# Nanobody mutations against a BlaI/MecI/CopY family regulator

The target is a BlaI/MecI/CopY family transcriptional regulator from unclassified Acutalibacter.

Target sequence: MQEYLLSKAEEKVMIFLWEQDRPLSVLEMLEAWENVGGKSWTDNYMRAIVRSLEDKGALEFHDLDHRGSRYARRFRPTFSKREYFTYLAKRSGVKVSEMVEVEAVAMAQKGDREGMQALIHELEAIIEEYRTRGEDAR

Starting nanobody: ELQLVESGGGLVQAGGSLTVSCAASGRSISRLLLGWSRQAPGKERELVAVIDHRRKTLYADTVKGRFTISRDNAKNTLYLQMNSLKPEDTAMYYCAADNRNTVELAYWGQGTQVTVSG

Folding the sequences together gives this model.
């Protein structure tokens, strides 16, 4: 994963795109952004953010949005939300295990037993997957 | 301002090969998405191939395996190598480039005619 320094606006756009989970053109981004209650940004402002993200390697060209006579580039993220925030935590010296502990403590303080069990289940699945991969690679 | 001029079109027999070129001037193409489209008489314009600044390519299903798009950033030139040509490939071929500010294909050439006989 490449090293990324994203502005707050760039990070908001990346989070938005991860939630949309499909390649989008700027027009499609603006439409969907307004539909989810986002700030009404101008075409020029969104295009500048998208170009900066592409220059940084955070977005990549995927295909074209063909509407009438227009051929707009669609973009997709080059890394996942999980990869990005894990990178930030590691760069800041925060271990992934520390983040899990913080979440577990918060769940315990709220009495969120269902959330705690879901967290444990997810962690068990991850451990089992990589234990299996380790056995295959010896 | 970016200008695109196509060349290399002509008459070719079915099964033959032809390369069309697109010379860009006024700006460097090195950071641009580039592409070729075509339009046959009485038909809608069809995007044929695109190539981005990292040389990722996309092709229309109708030409995949037969056509190759390439770019020479040093010569500021885009190419389309067309092999195994069919009469259905007869069309005016247009070069295209994106506008850096709009992130859309916005610059188009005047076209070069490719005619496949037989």
């Amino acid at each position: 994963m490449q090293e990324y320094l994203l502005s707050k606006a760039e990070e908001k756009v990346m989070i938005f795109l991860w939630e949309q989970d499909r390649p989008l053109s700027v027009l499609e981004m603006l439409e969907a952004w307004e539909n989810v209650g986002g700030k009404s940004w101008t075409d020029n402002y969104m295009r500048a953010i998208v170009r900066s993200l592409e220059d940084k390697g955070a977005l990549e060209f995927h295909d074209l949005d063909h509407r009438g006579s227009r051929y707009a580039r669609r973009f997709r993220p080059t890394f996942s939300k999980r990869e990005y925030f894990t990178y930030l935590a590691k760069r800041s010296g925060v271990k992934v295990s520390e983040m899990v502990e913080v979440e577990a403590v918060a769940m315990a303080q709220k009495g969120d037993r269902e959330g705690m069990q879901a967290l444990i289940h997810e962690l068990e699945a991850i451990i089992e997957e990589y234990r299996t991969r380790g056995e295959d690679a010896r | 301002e970016l200008q695109l001029v196509e060349s290399g079109g002509g008459l070719v027999q079915a099964g033959g090969s032809l390369t069309v070129s697109c010379a860009a001037s006024g700006r460097s193409i090195s950071r641009l998405l580039l592409g070729w489209s075509r339009q046959a008489p009485g038909k809608e314009r069809e995007l044929v191939a695109v190539i981005d600044h990292r040389r990722k390519t996309l092709y229309a299903d109708t030409v995949k395996g037969r056509f190759t798009i390439s770019r020479d950033n040093a010569k500021n030139t885009l190419y389309l190598q067309m092999n195994s040509l069919k009469p259905e490939d007869t069309a005016m071929y247009y070069c295209a480039a994106d506008n850096r500010n709009t992130v859309e294909l916005a610059y188009w050439g005047q076209g070069t005619q490719v005619t496949v006989s037989g």

All structures and binding outcomes here are computed predictions rather than measurements.

## The CDR2 and CDR3 loops

Problem: What does the binder mutation Asp98Tyr in CDR3 do?

Solution: Asp98Tyr ranks worse than the starting design, which remains the incumbent, or best design so far. Asp98 forms a salt bridge with target Arg73, which neutral tyrosine cannot supply. That loss is a plausible cause, but the variant's placement is too uncertain to reveal its contacts.

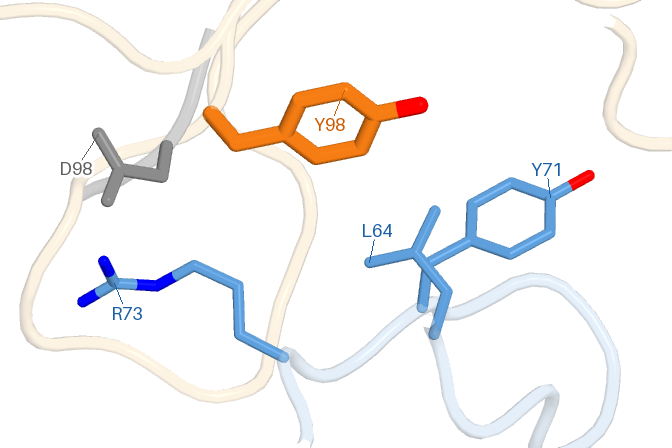
Asp98Tyr near target Leu64, Tyr71 and Arg73, with the old side chain gray, the new one orange and target residues blue. The close-ups each come from a single predicted structure, whose polar contacts are dashed; only those that persist from model to model count as bonds in the text.

Problem: How does the binder fare with His53Tyr in CDR2 plus Asp98Glu and Asn101Asp in CDR3?

Solution: The trio is predicted to stabilize the complex, and this variant becomes the incumbent. Tyr53 rests against target Glu54, as histidine does, and adds a hydrogen bond to its backbone. The longer Glu98 keeps the bridge to target Arg73 and also packs against it. Where Asn101 only grazes target Arg47 and Arg51, Asp101 hydrogen-bonds to Arg51 through its backbone. Any of these could contribute.

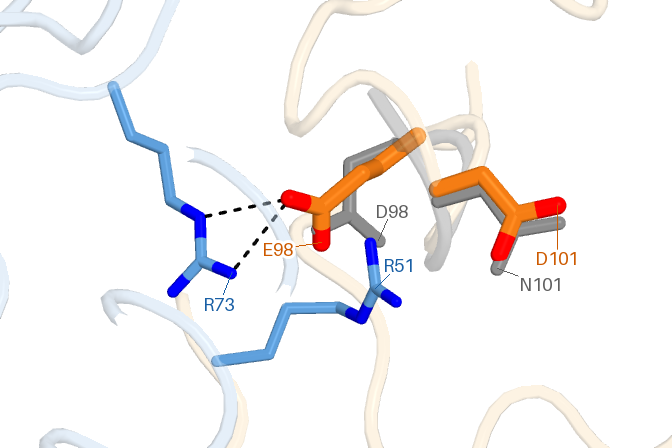
Asn101Asp and Asp98Glu with target Arg51 and Arg73.

Problem: What follows from Leu58Arg in the binder's CDR2?

Solution: Leu58Arg is predicted to be severely damaging and is dropped. Leucine lies against target Phe61 and Asp63, whereas the variant has no reliable modelled position. A long, charged side chain probably suits the surface of Phe61 poorly, despite the acid nearby.

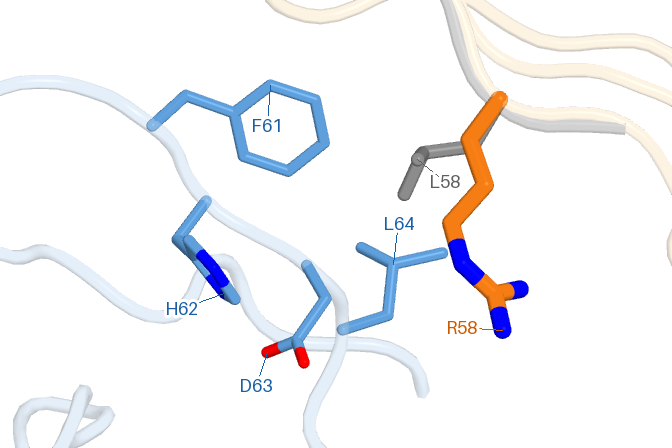
Leu58Arg laid onto the earlier design's pose, beside target Phe61, His62, Asp63 and Leu64.

Problem: What if the binder takes Arg54Lys and Leu58Ile in CDR2 with Glu104Leu in CDR3?

Solution: The combination underperforms in silico, so the incumbent stays. Lys54 loses arginine's hydrogen bond to the backbone of target Glu54, and Ile58 touches target Phe61 but no longer Asp63. Leu104 still meets target Tyr71 and Ala72 but gives up salt bridges to Arg47 and Arg70.

Elsewhere, binder Arg31 loses its bridge to target Asp55, Tyr53 its hydrogen bond and Glu98 its packing. The lost polar contacts may explain the result, but no single mutation can be blamed.

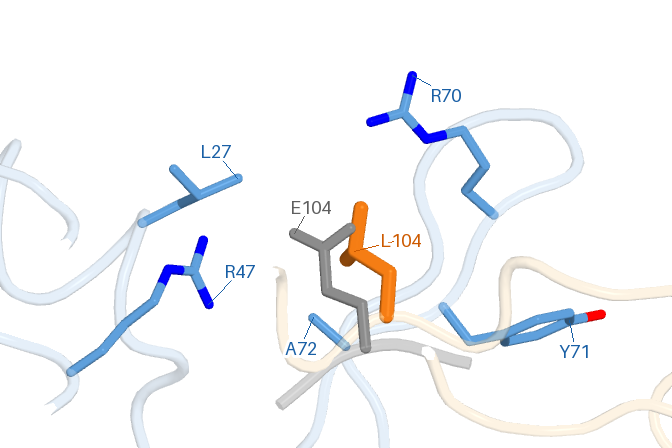
Glu104Leu with target Arg47, Arg70, Tyr71 and Ala72.

Problem: What does Glu104Leu do alone?

Solution: The modelled interaction gets weaker, and the binder keeps Glu104. Leucine makes a backbone hydrogen bond with target Tyr71 but forfeits both salt bridges. The backbone bonds from binder Asp101 to target Arg51 and from binder Val103 to target Arg73 also vanish, suggesting that the loop sits less securely.

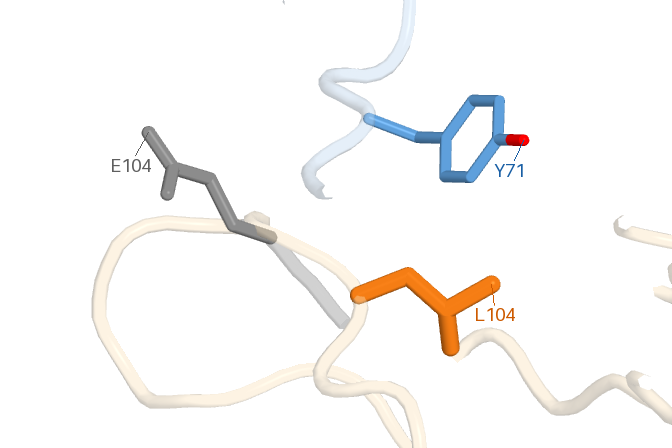
Glu104Leu beside target Tyr71, with the old binder laid onto the new pose.

Problem: How does Val103Phe, next door in CDR3, affect the complex?

Solution: Val103Phe is predicted to be highly advantageous and joins the incumbent. Valine packs only against target Phe75, while phenylalanine also reaches Val26, Val50, Arg51 and Arg73. The backbone hydrogen bond with Arg73 survives, although binder Glu98 stops packing against that residue. The ring probably fills a hollow that valine leaves open, lined by hydrophobic groups and the aliphatic stems of arginines.

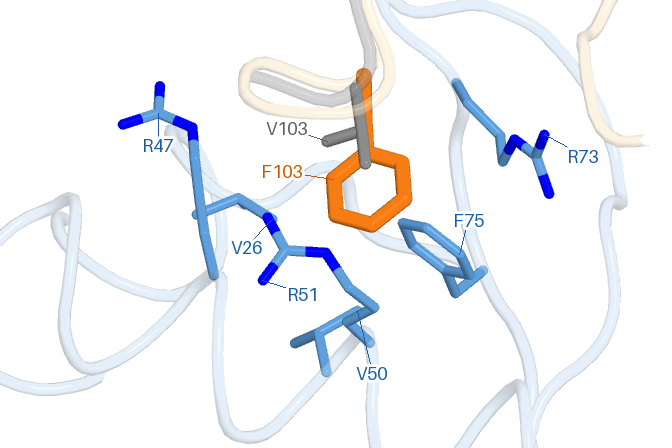
Val103Phe among target Val26, Val50, Arg51, Arg73 and Phe75.

## The CDR1 loop

Problem: What is the effect of Ser28Thr in the binder?

Solution: Ser28Thr ranks about level with the incumbent and is not kept. Neither residue holds a steady contact with the target, so the added methyl group presumably has nothing to act on.

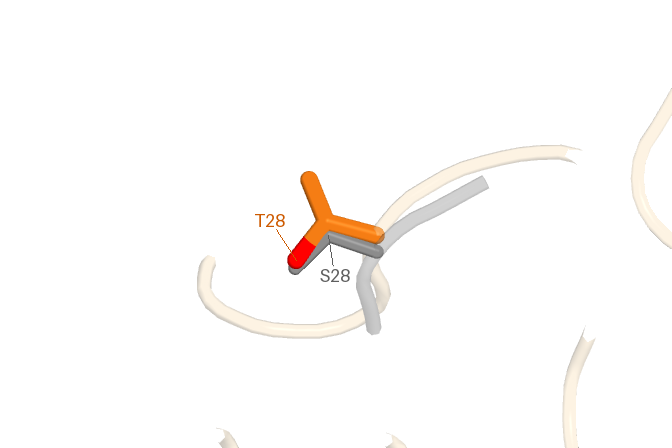
Ser28Thr, with no target residue close enough to draw.

Problem: What about the binder mutation Arg31Lys?

Solution: Arg31Lys is predicted to be tolerated, without gain, so arginine stays. Its salt bridge to target Asp55 gives way to a glancing contact between lysine and target Arg73. That bridge appears to contribute little.

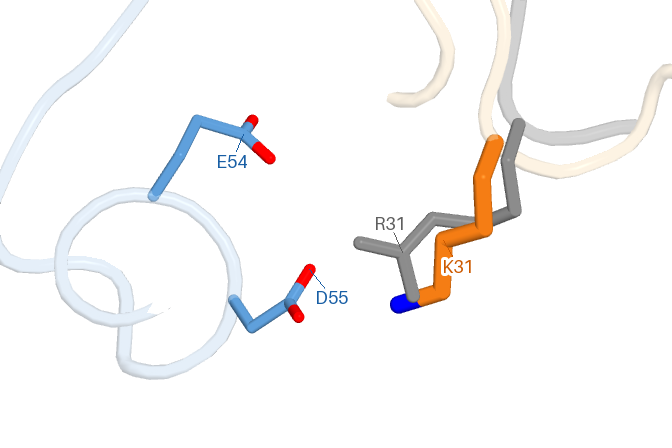
Arg31Lys near target Glu54 and Asp55.

## Around target Glu54 and Arg73

Problem: How does Tyr53Asn in the binder's CDR2 compare?

Solution: The Tyr53Asn variant outperforms the incumbent in silico and replaces it. Tyrosine by now only brushes target Glu54, whereas asparagine hydrogen-bonds to both Glu54 and Arg73. Binder Asp52 gains a salt bridge to Arg73, and binder Arg54 gains one to Glu54, along with a bond to its backbone. A small amide that both donates and accepts hydrogen bonds seems well matched to this oppositely charged pair.

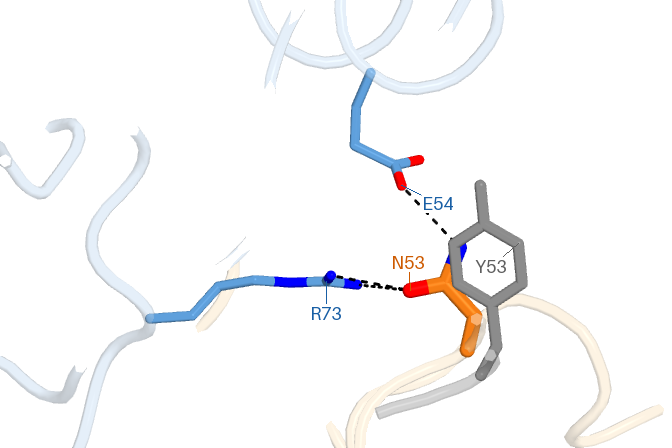
Tyr53Asn with target Glu54 and Arg73.

Problem: What happens with Glu98Gly in the binder's CDR3?

Solution: Glu98Gly is predicted to destabilize the complex greatly and is discarded. Glycine has no side chain to bridge to target Arg73. Binder Arg31 also loses its bridge to target Asp55, Leu33 its packing on target Phe61, and Asn53 its bond to target Glu54.

Binder Asp52 and Arg54 gain some packing, but Asp52 now approaches the like-charged Glu54. The acid at 98 may hold Arg73 in place for the surrounding network, and glycine may also loosen the loop.

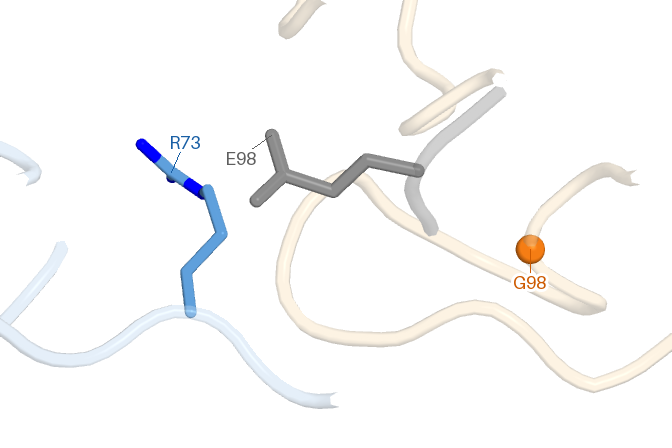
Glu98Gly beside target Arg73.

Problem: What happens with Glu98Asp at the same position?

Solution: Glu98Asp leaves the ranking essentially unchanged, and Glu98 remains. The shorter acid still bridges to target Arg73. Binder Arg100 gains hydrogen bonds with target Arg51, binder Phe103 trades target Val50 for Glu54, and binder Asp52 loses its bridge. Alongside the tyrosine and glycine variants, this suggests that charge matters more here than length.

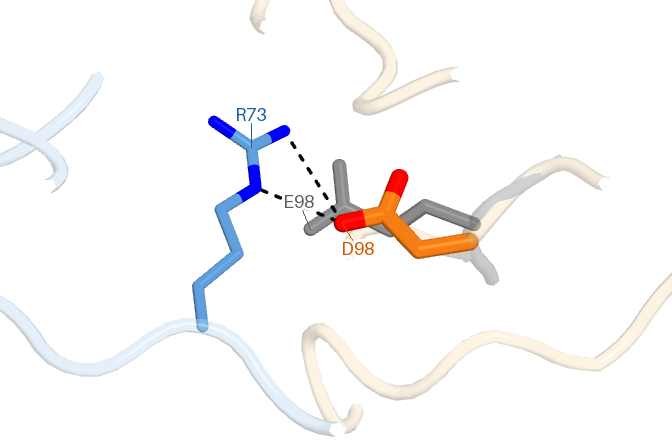
Glu98Asp beside target Arg73.

## Along CDR2 and CDR3

Problem: How does the binder respond to Leu58Ile by itself?

Solution: The modelled interaction holds steady with Leu58Ile, and leucine is retained. Both isomers sit against target Phe61 and Asp63. Given the arginine variant, the site seems to favor hydrophobic character while accepting either branching pattern.

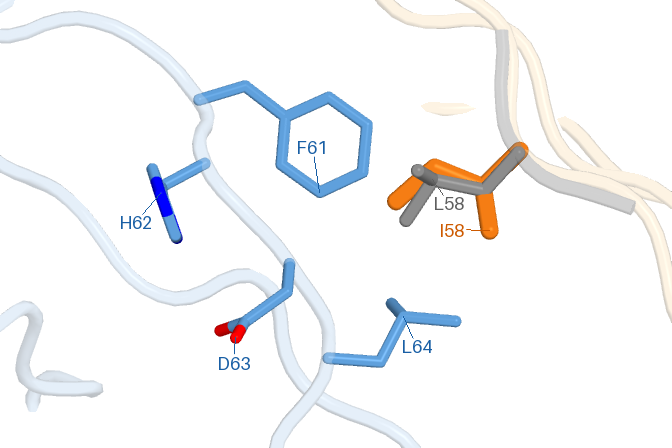
Leu58Ile with target Phe61, His62, Asp63 and Leu64.

Problem: What comes of Asp101Asn, which restores the binder's starting residue?

Solution: Asp101Asn ranks much like the incumbent, which keeps aspartate. A hydrogen bond to target Arg51 replaces the salt bridge, so a neutral polar partner appears sufficient.

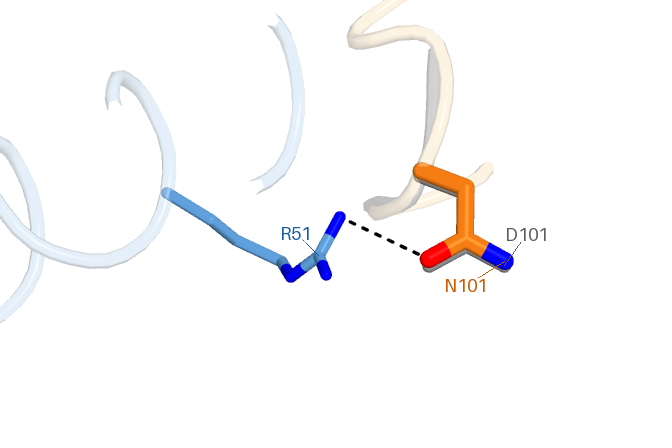
Asp101Asn next to target Arg51.

Problem: Where does Glu104Trp in CDR3 leave the binder?

Solution: Glu104Trp is predicted to be tolerated, with no clear advantage, and is not carried forward. Glutamate bridges to target Arg70 and touches Ala72, while tryptophan spreads across Arg67, Arg70, Tyr71 and Ala72. Binder Asp101 gains a backbone bond to target Arg51, and binder Asp52 loses its bridge to Arg73. The broad ring may repay the lost charge with packing that the smaller leucine cannot offer.

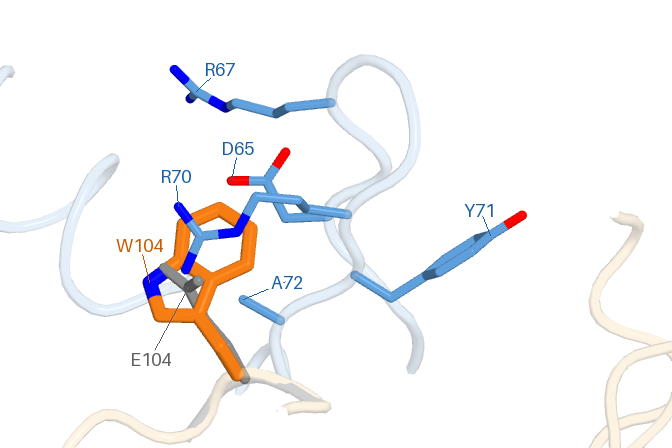
Glu104Trp with target Arg67, Arg70, Tyr71 and Ala72.

Problem: What does Arg55Gly do in the binder's CDR2?

Solution: Arg55Gly makes no appreciable difference in silico, so the incumbent stands. Neither residue engages the target consistently, which probably explains why the side chain is dispensable.

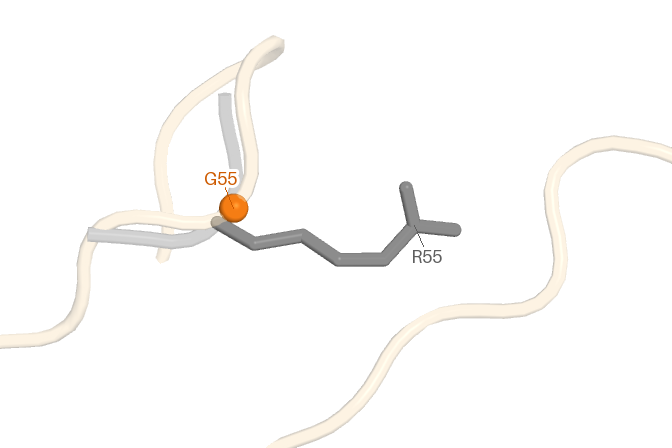
Arg55Gly, with no target residue near enough to show.

## The whole interface

The best design overall carries His53Asn (by way of tyrosine), Asp98Glu, Asn101Asp and Val103Phe. It ranks far better than the start, and its interface is predicted with confidence.

Final nanobody: ELQLVESGGGLVQAGGSLTVSCAASGRSISRLLLGWSRQAPGKERELVAVIDNRRKTLYADTVKGRFTISRDNAKNTLYLQMNSLKPEDTAMYYCAAENRDTFELAYWGQGTQVTVSG

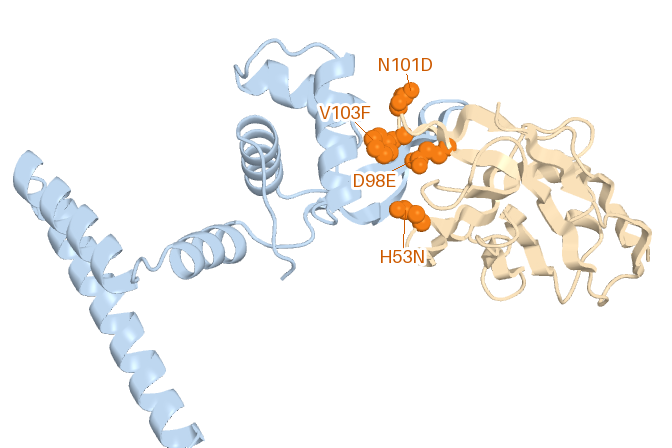
The final complex, with the target pale blue, the binder pale orange and side chains that differ from the start as orange spheres.

The predictions favor an aromatic ring at binder position 103, reaching target Val26, Val50 and Phe75. Around target Arg73, they favor an acid of either length at 98 and a small amide at 53 that also bonds to target Glu54. Leucine or isoleucine suits 58, which covers target Phe61 together with binder Leu33 and Val50. Backbone hydrogen bonds from binder 103 and 105 tie CDR3 to the target strand at Arg73 and Tyr71.

Position 104 accepts glutamate or tryptophan, and 101 aspartate or asparagine, while the mutations tried at 28, 31 and 55 matter little. The predictions argue against removing the acid at 98, putting arginine at 58 or using leucine at 104.